Biochemist: The target is a DUF4258 domain-containing protein from Corynebacterium.

Its sequence: MAEQGIGPDNSVNYIAKGNPSRPPNYVAGITPHAQKRMAERGVSREQVIDAVAAPDRYLWSSENNTWNVARGNLRIAINNNAWVVTVIKLR

The starting minibinder: MSLEELREAVKRIAKKQEEIAVDLLEAAEAEARANGDAKLESAVWSWYMRIDRRLDRMEDRIERLIRRLRRREQ

The predicted pose of the binder on its target:
């Protein structure tokens, strides 16, 4: 990829200067905000850990400096320090 | 309205706004994926994150206001 940004391809990978090509596959921490959203949405720590370890899909967001990690109906925002900053449960 | 009622009203409104945002995220993400449009998919995600942060800030601001008002009552 010749430019910095989100690049579409079959693996939906993004390479920026100093940015890894994929999200962490482990969870180092969960922010208070993410914990609040998990409680509100009935999402367990185990579900988050499993989704981060084995995502269906992921995309980098340069605006937020987070990865959008998807597995099933879960969407997890995780940064490059392996901290989960929010959790969404789709219908 | 009491301070606790105000807190609960803000939470209720924020929850409704979040529910709408999640429905839009689901629909827009599905469309972006169906079209193979990773840029749109990422943009929709970024939009949702802005909403999520705004709702969190709203709740934080009301907590600060409640603390300030409690000090004045003491």
């Amino acid at each position: 990829m010749a430019e910095q940004g989100i690049g579409p391809d079959n693996s939906v990978n993004y390479i920026a200067k100093g940015n890894p090509s994929r999200p962490p596959n482990y969870v180092a921490g969960i922010t208070p905000h993410a914990q609040k959203r998990m409680a509100e949405r009935g999402v367990s720590r185990e579900q988050v850990i499993d989704a981060v370890a084995a995502p269906d899909r992921y995309l980098w967001s340069s605006e937020n400096n987070t990865w959008n990690v998807a597995r099933g109906n879960l969407r997890i925002a995780i940064n490059n320090n392996a901290w989960v900053v929010t959790v969404i449960k789709l219908r | 309205m009491s301070l606790e009622e105000l807190r609960e009203a803000v939470k209720r409104i924020a929850k409704k706004q979040e529910e709408i945002a999640v429905d839009l995220l689901e629909a827009a993400e599905a469309e972006a994926r169906a079209n193979g449009d990773a840029k749109l998919e990422s943009a929709v995600w970024s939009w949702y994150m802005r909403i999520d942060r705004r709702l969190d800030r709203m709740e934080d601001r009301i907590e600060r206001l409640i603390r300030r008002l409690r000090r004045r009552e003491q």

Structural biologist: All the structures here are computed, so every effect on binding is a prediction rather than a measurement.

Biochemist: Should the E29D mutant bind the target worse than the starting design?

Structural biologist: Yes, it is predicted to bind worse. Glu29, in the binder's first helix, lies against the target's Arg75 and forms a salt bridge with it. Aspartate pairs with both Arg75 and Arg57 but loses that close packing, and binder Glu26 loses its packing against target Leu90. Charge alone seems insufficient, so Glu29 stays.

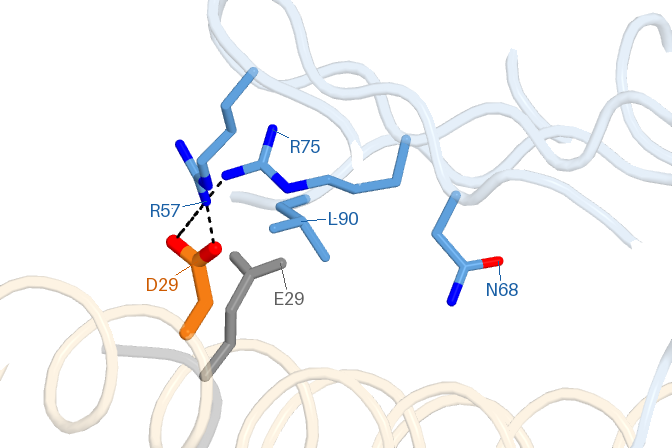
E29D near target Arg57, Arg75 and Leu90, with the old side chain gray, the new one orange and the target's residues blue. These views use one predicted model apiece and draw its polar contacts as dashes; the text goes by what most predictions agree on, which may be fewer bonds.

Biochemist: Which direction does the affinity move with D52A?

Structural biologist: Downward, in the prediction. Asp52, in the binder's second helix, hydrogen-bonds to the target's His33 and Thr86 and forms a salt bridge with its Arg37. Alanine can do none of this, which may explain the loss, although the mutant's placement is too uncertain to describe its contacts.

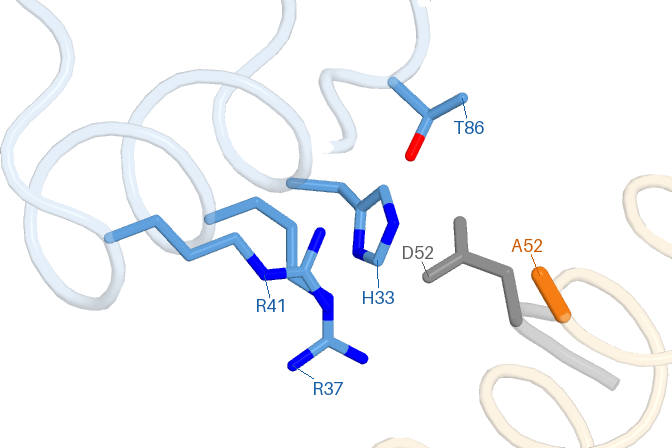
D52A with target His33, Arg37, Arg41 and Thr86.

Biochemist: How does S46N affect the favourability of binding?

Structural biologist: It is predicted to go up. Serine and asparagine at this second-helix position both hydrogen-bond to the target's Ser61 and rest against its Glu63. Elsewhere, binder Ser42 and Tyr48 lose hydrogen bonds, so the contacts don't explain the gain. This mutant becomes the running best.

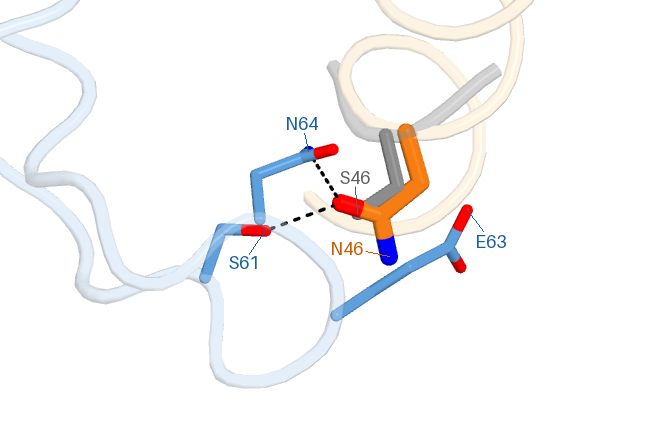
S46N beside target Ser61, Glu63 and Asn64.

Biochemist: Is binding better after Y48T, or not?

Structural biologist: Not. It's expected to be worse. The ring of Tyr48, in the second helix, covers Ile88 on a target strand, whereas threonine hardly reaches it. Binder Asn46 gains a hydrogen bond to target Asn68, but other packing disappears, including binder Val22 against that same isoleucine. This hydrophobic patch probably needs a large side chain, and Tyr48 stays.

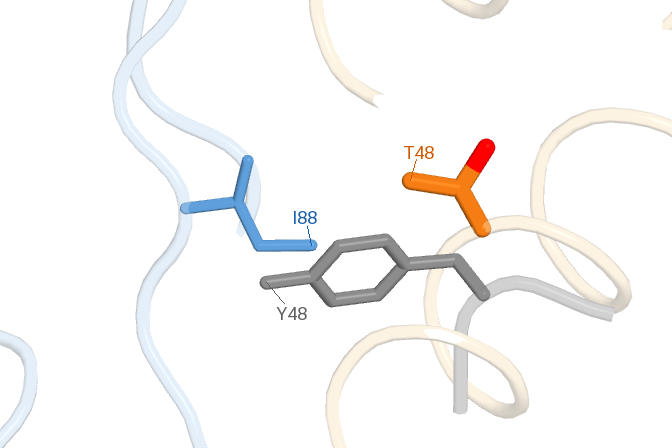
Y48T next to target Ile88.

Biochemist: How does L25M alter the way the binder recognises the target?

Structural biologist: Predicted recognition is essentially unchanged. Leu25, in the first helix, has no lasting contact with the target. The longer, flexible methionine reaches the target's Arg75 and Ile88, but the added contact brings no clear benefit, so leucine remains.

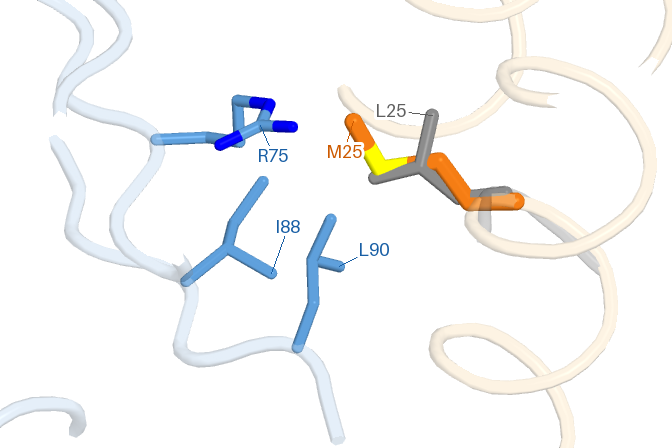
L25M with target Arg75, Ile88 and Leu90.

Biochemist: Gain, loss or no change from S42L?

Structural biologist: A predicted gain. Ser42, early in the second helix, only grazes the target's Leu59. Leucine settles against the target's Gln4 and Ser61, and binder Leu25 now meets target Leu90. The larger side chain plausibly fills space that serine leaves open. S42L joins S46N in the running best.

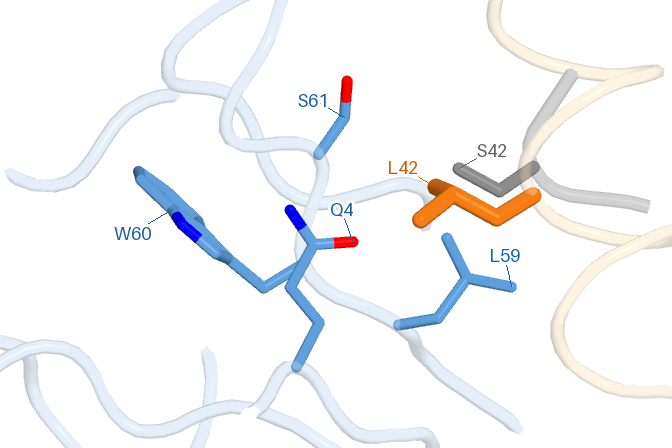
S42L among target Gln4, Leu59, Trp60 and Ser61.

Biochemist: Should D52Y bind worse than the running best?

Structural biologist: Yes, far worse, by the prediction. Here the binder's Asp52 hydrogen-bonds to target His33 and Thr86 and forms salt bridges with Arg37 and Arg41. Tyrosine merely leans on Thr86, while binder Asp56 switches its salt bridge from target Lys36 to Arg37. As with alanine, removing the acid from this positively charged site seems costly, and the ring's bulk may add to the cost.

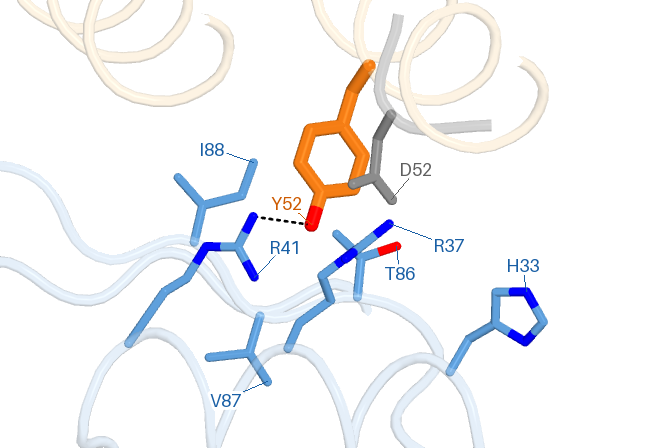
D52Y with target His33, Arg37, Arg41 and Thr86.

Biochemist: Which way does the affinity move with E59D?

Structural biologist: The computed affinity stays about where it is. Glu59, late in the second helix, pairs with Lys36 and Arg37 on a target helix but also sits near the target's negatively charged Glu40. Aspartate keeps only the Lys36 bridge and avoids Glu40, so lost attraction and relieved repulsion may cancel. Glu59 stays.

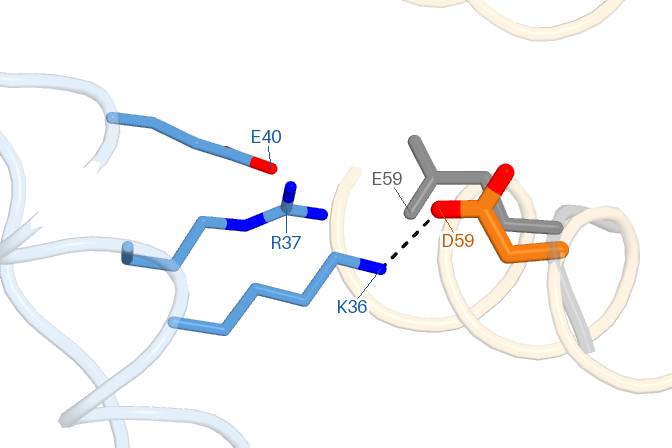
E59D near target Lys36, Arg37 and Glu40.

Biochemist: What does A14R do to the favourability of binding?

Structural biologist: It goes up in the model. Ala14, in the first helix, makes no consistent contact, while arginine lies against the target's Arg37 despite their like charges. The binder also shifts: its Ala38 meets target Leu59 and its Arg50 packs against target Glu63, while its Glu26 loses packing with target Leu90 and Arg91. Arginines can stack, but the gain could equally come from the new pose. A14R is carried forward.

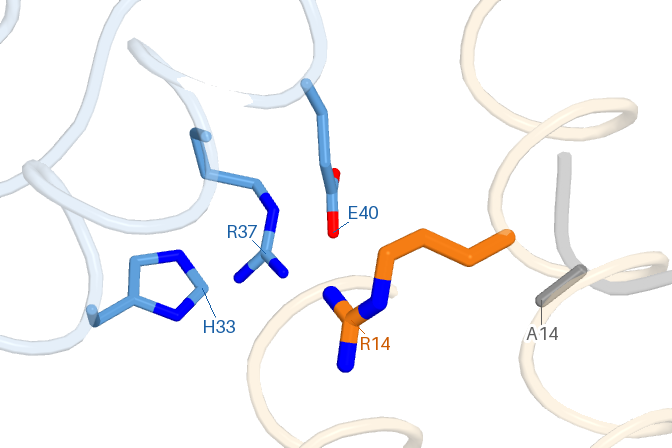
A14R with target His33, Arg37 and Glu40.

Biochemist: Is binding any better after E18Y?

Structural biologist: Not better; it is predicted to be about the same. Glu18, in the first helix, touches the target's Arg41 and forms a salt bridge with it. Tyrosine gives up the bridge but lies against target Arg41 and Ile88 and hydrogen-bonds to the backbone of Lys89. Binder Glu26 and Glu29 also regain packing. It looks like an even trade, and Glu18 remains.

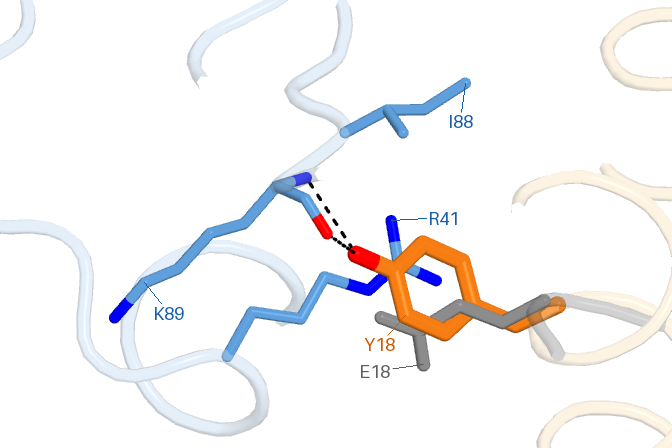
E18Y beside target Arg41, Ile88 and Lys89.

Biochemist: How does D37S alter recognition of the target?

Structural biologist: Recognition is expected to be much the same. The binder's Asp37 sits in the loop between its helices, and neither it nor serine keeps any contact with the target. The mutation is not kept.

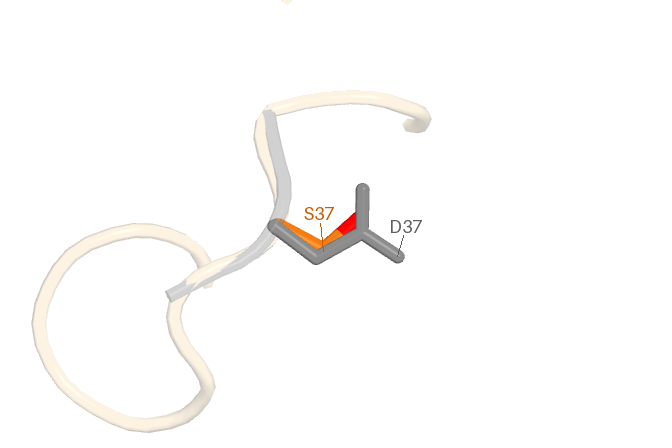
D37S, with no target residue close enough to be drawn.

Biochemist: Gain, loss or no change from A38N?

Structural biologist: No real change is predicted. At the start of the second helix, alanine and asparagine both rest against the target's Leu59, and the amide finds no hydrogen-bond partner on the target. Binder Arg50 loses its packing with target Glu63. The running best stays as it is.

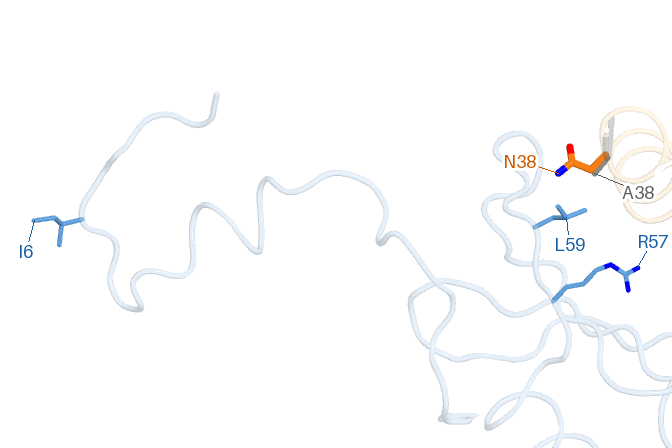
A38N with target Ile6, Arg57 and Leu59.

Biochemist: Should A38N+D56N bind worse than the running best?

Structural biologist: No, it is predicted to bind better. Asn38 again touches the target's Leu59. In the second helix, Asp56 lies against target His33, hydrogen-bonds to it and forms a salt bridge with Arg37. Asparagine keeps the His33 contacts and hydrogen-bonds to Arg37 instead. The hydrogen bond from binder Asp52 to His33 disappears, while one from binder Glu59 appears. Binder Glu29 also gains a bridge to target Arg57, and binder Met49 meets target Thr86.

Since A38N alone is neutral, D56N probably drives the gain, though it may need its partner. Perhaps a neutral amide eases the crowding of negative charge between the binder's Asp52 and Glu59. Both mutations are kept.

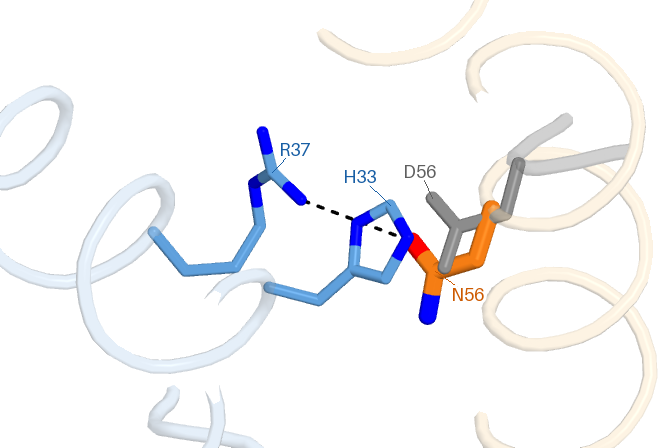
D56N beside target His33 and Arg37.

Biochemist: Which direction does the affinity take with R50W?

Structural biologist: Neither; the predicted affinity holds about steady. Arg50, in the second helix, forms a salt bridge with Glu63 in a target loop, while tryptophan finds no stable contact. The bridge from binder Glu29 to target Arg57 goes too. Neither pairing appears essential here, but Arg50 stays.

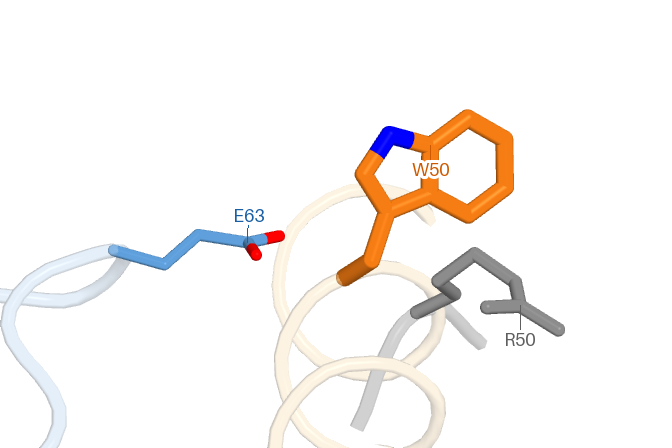
R50W near target Glu63.

Biochemist: How is the favourability of binding affected by D52E?

Structural biologist: It is largely unaffected in the model. In the running best, the binder's Asp52 now only brushes target Arg37 and Thr86. The longer glutamate forms a salt bridge with target Arg41. Binder Glu18 and Val22 gain contact with target Ile88, while binder Trp45 loses target Ile76 and binder Glu29 loses its Arg57 bridge. Unlike alanine and tyrosine in earlier designs, glutamate preserves the charge, which may be why it is tolerated. Asp52 remains.

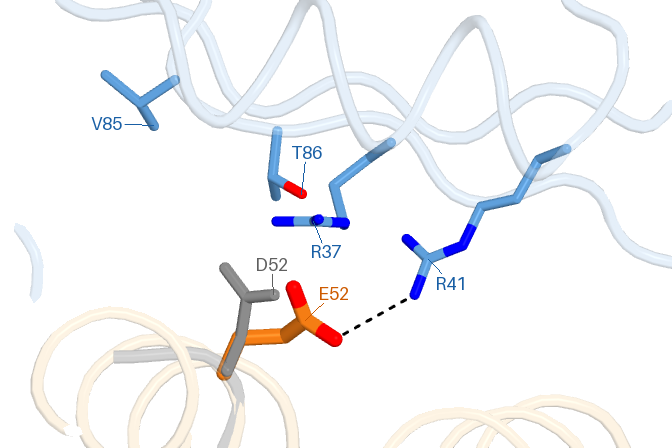
D52E with target Arg37, Arg41, Val85 and Thr86.

Biochemist: Is binding better after E59D on the present running best, or not?

Structural biologist: Not. It is predicted to be worse. The binder's Glu59 now lies against target His33 and hydrogen-bonds to it, besides pairing with Lys36 and Arg37. Aspartate keeps the salt bridges but loses His33. New bridges form at binder Arg14 and Glu18, but binder Val22 and Glu26 lose contacts with target Arg91, and the Glu29 bridge to target Arg57 breaks. The same mutation is neutral in the earlier design, where Glu59 has no His33 contact to lose, so its reach probably matters more now.

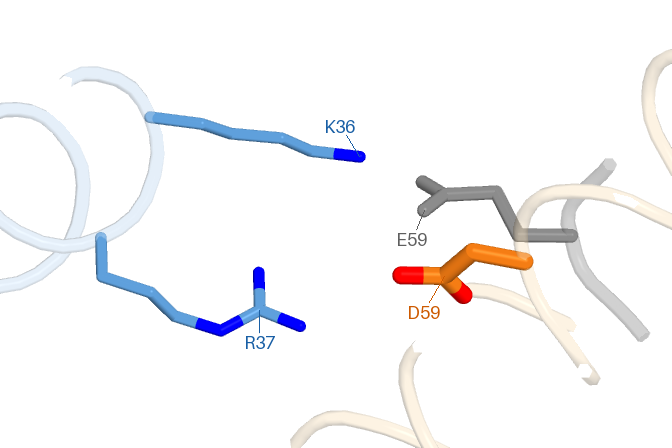
E59D near target Lys36 and Arg37, with the old binder laid onto the new pose.

Biochemist: Which design comes out best overall?

Structural biologist: The one carrying A14R+A38N+S42L+S46N+D56N. It is predicted to bind far better than the starting design, and its interface is modelled with confidence.

Its sequence: MSLEELREAVKRIRKKQEEIAVDLLEAAEAEARANGDNKLELAVWNWYMRIDRRLNRMEDRIERLIRRLRRREQ

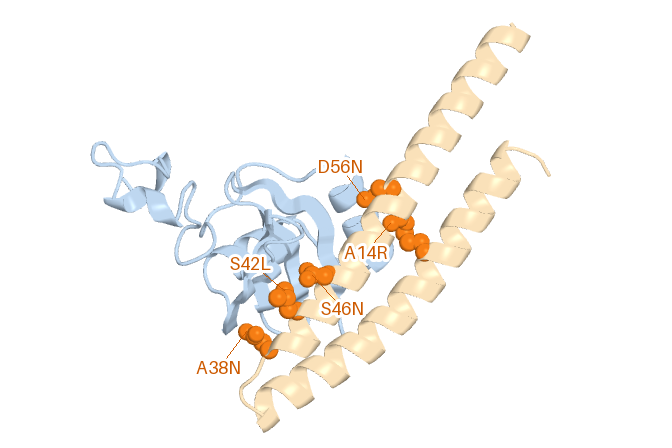
The whole final complex, with the target pale blue, the binder pale orange and the side chains that differ from the start as orange spheres.

Biochemist: So what does this target want from a binder?

Structural biologist: Facing the target helix that bears His33, Lys36, Arg37 and Arg41, the predictions favor an acid at binder position 52, a neutral asparagine at 56 and the reach of glutamate at 59. Arg14 is favored too, possibly through the pose it brings.

Along the target's strands, they favor a large side chain such as Tyr48 over Ile88, Leu42 and Asn46 beside Ser61, and Glu29 facing Arg57 and Arg75. The binder's Trp45 and Met49 also lie across these strands, and its Val22, Asp23 and Glu26 engage the target's Leu90 and Arg91 region, though no mutant tests those positions.

The predictions argue against removing the acid at binder position 52, especially for a bulky ring, against shrinking Tyr48, and against shortening Glu29 or, once it reaches target His33, Glu59. The substitutions at binder positions 18, 25, 37 and 50, and at 38 alone, make little predicted difference, so an added contact is not enough reason to expect tighter binding.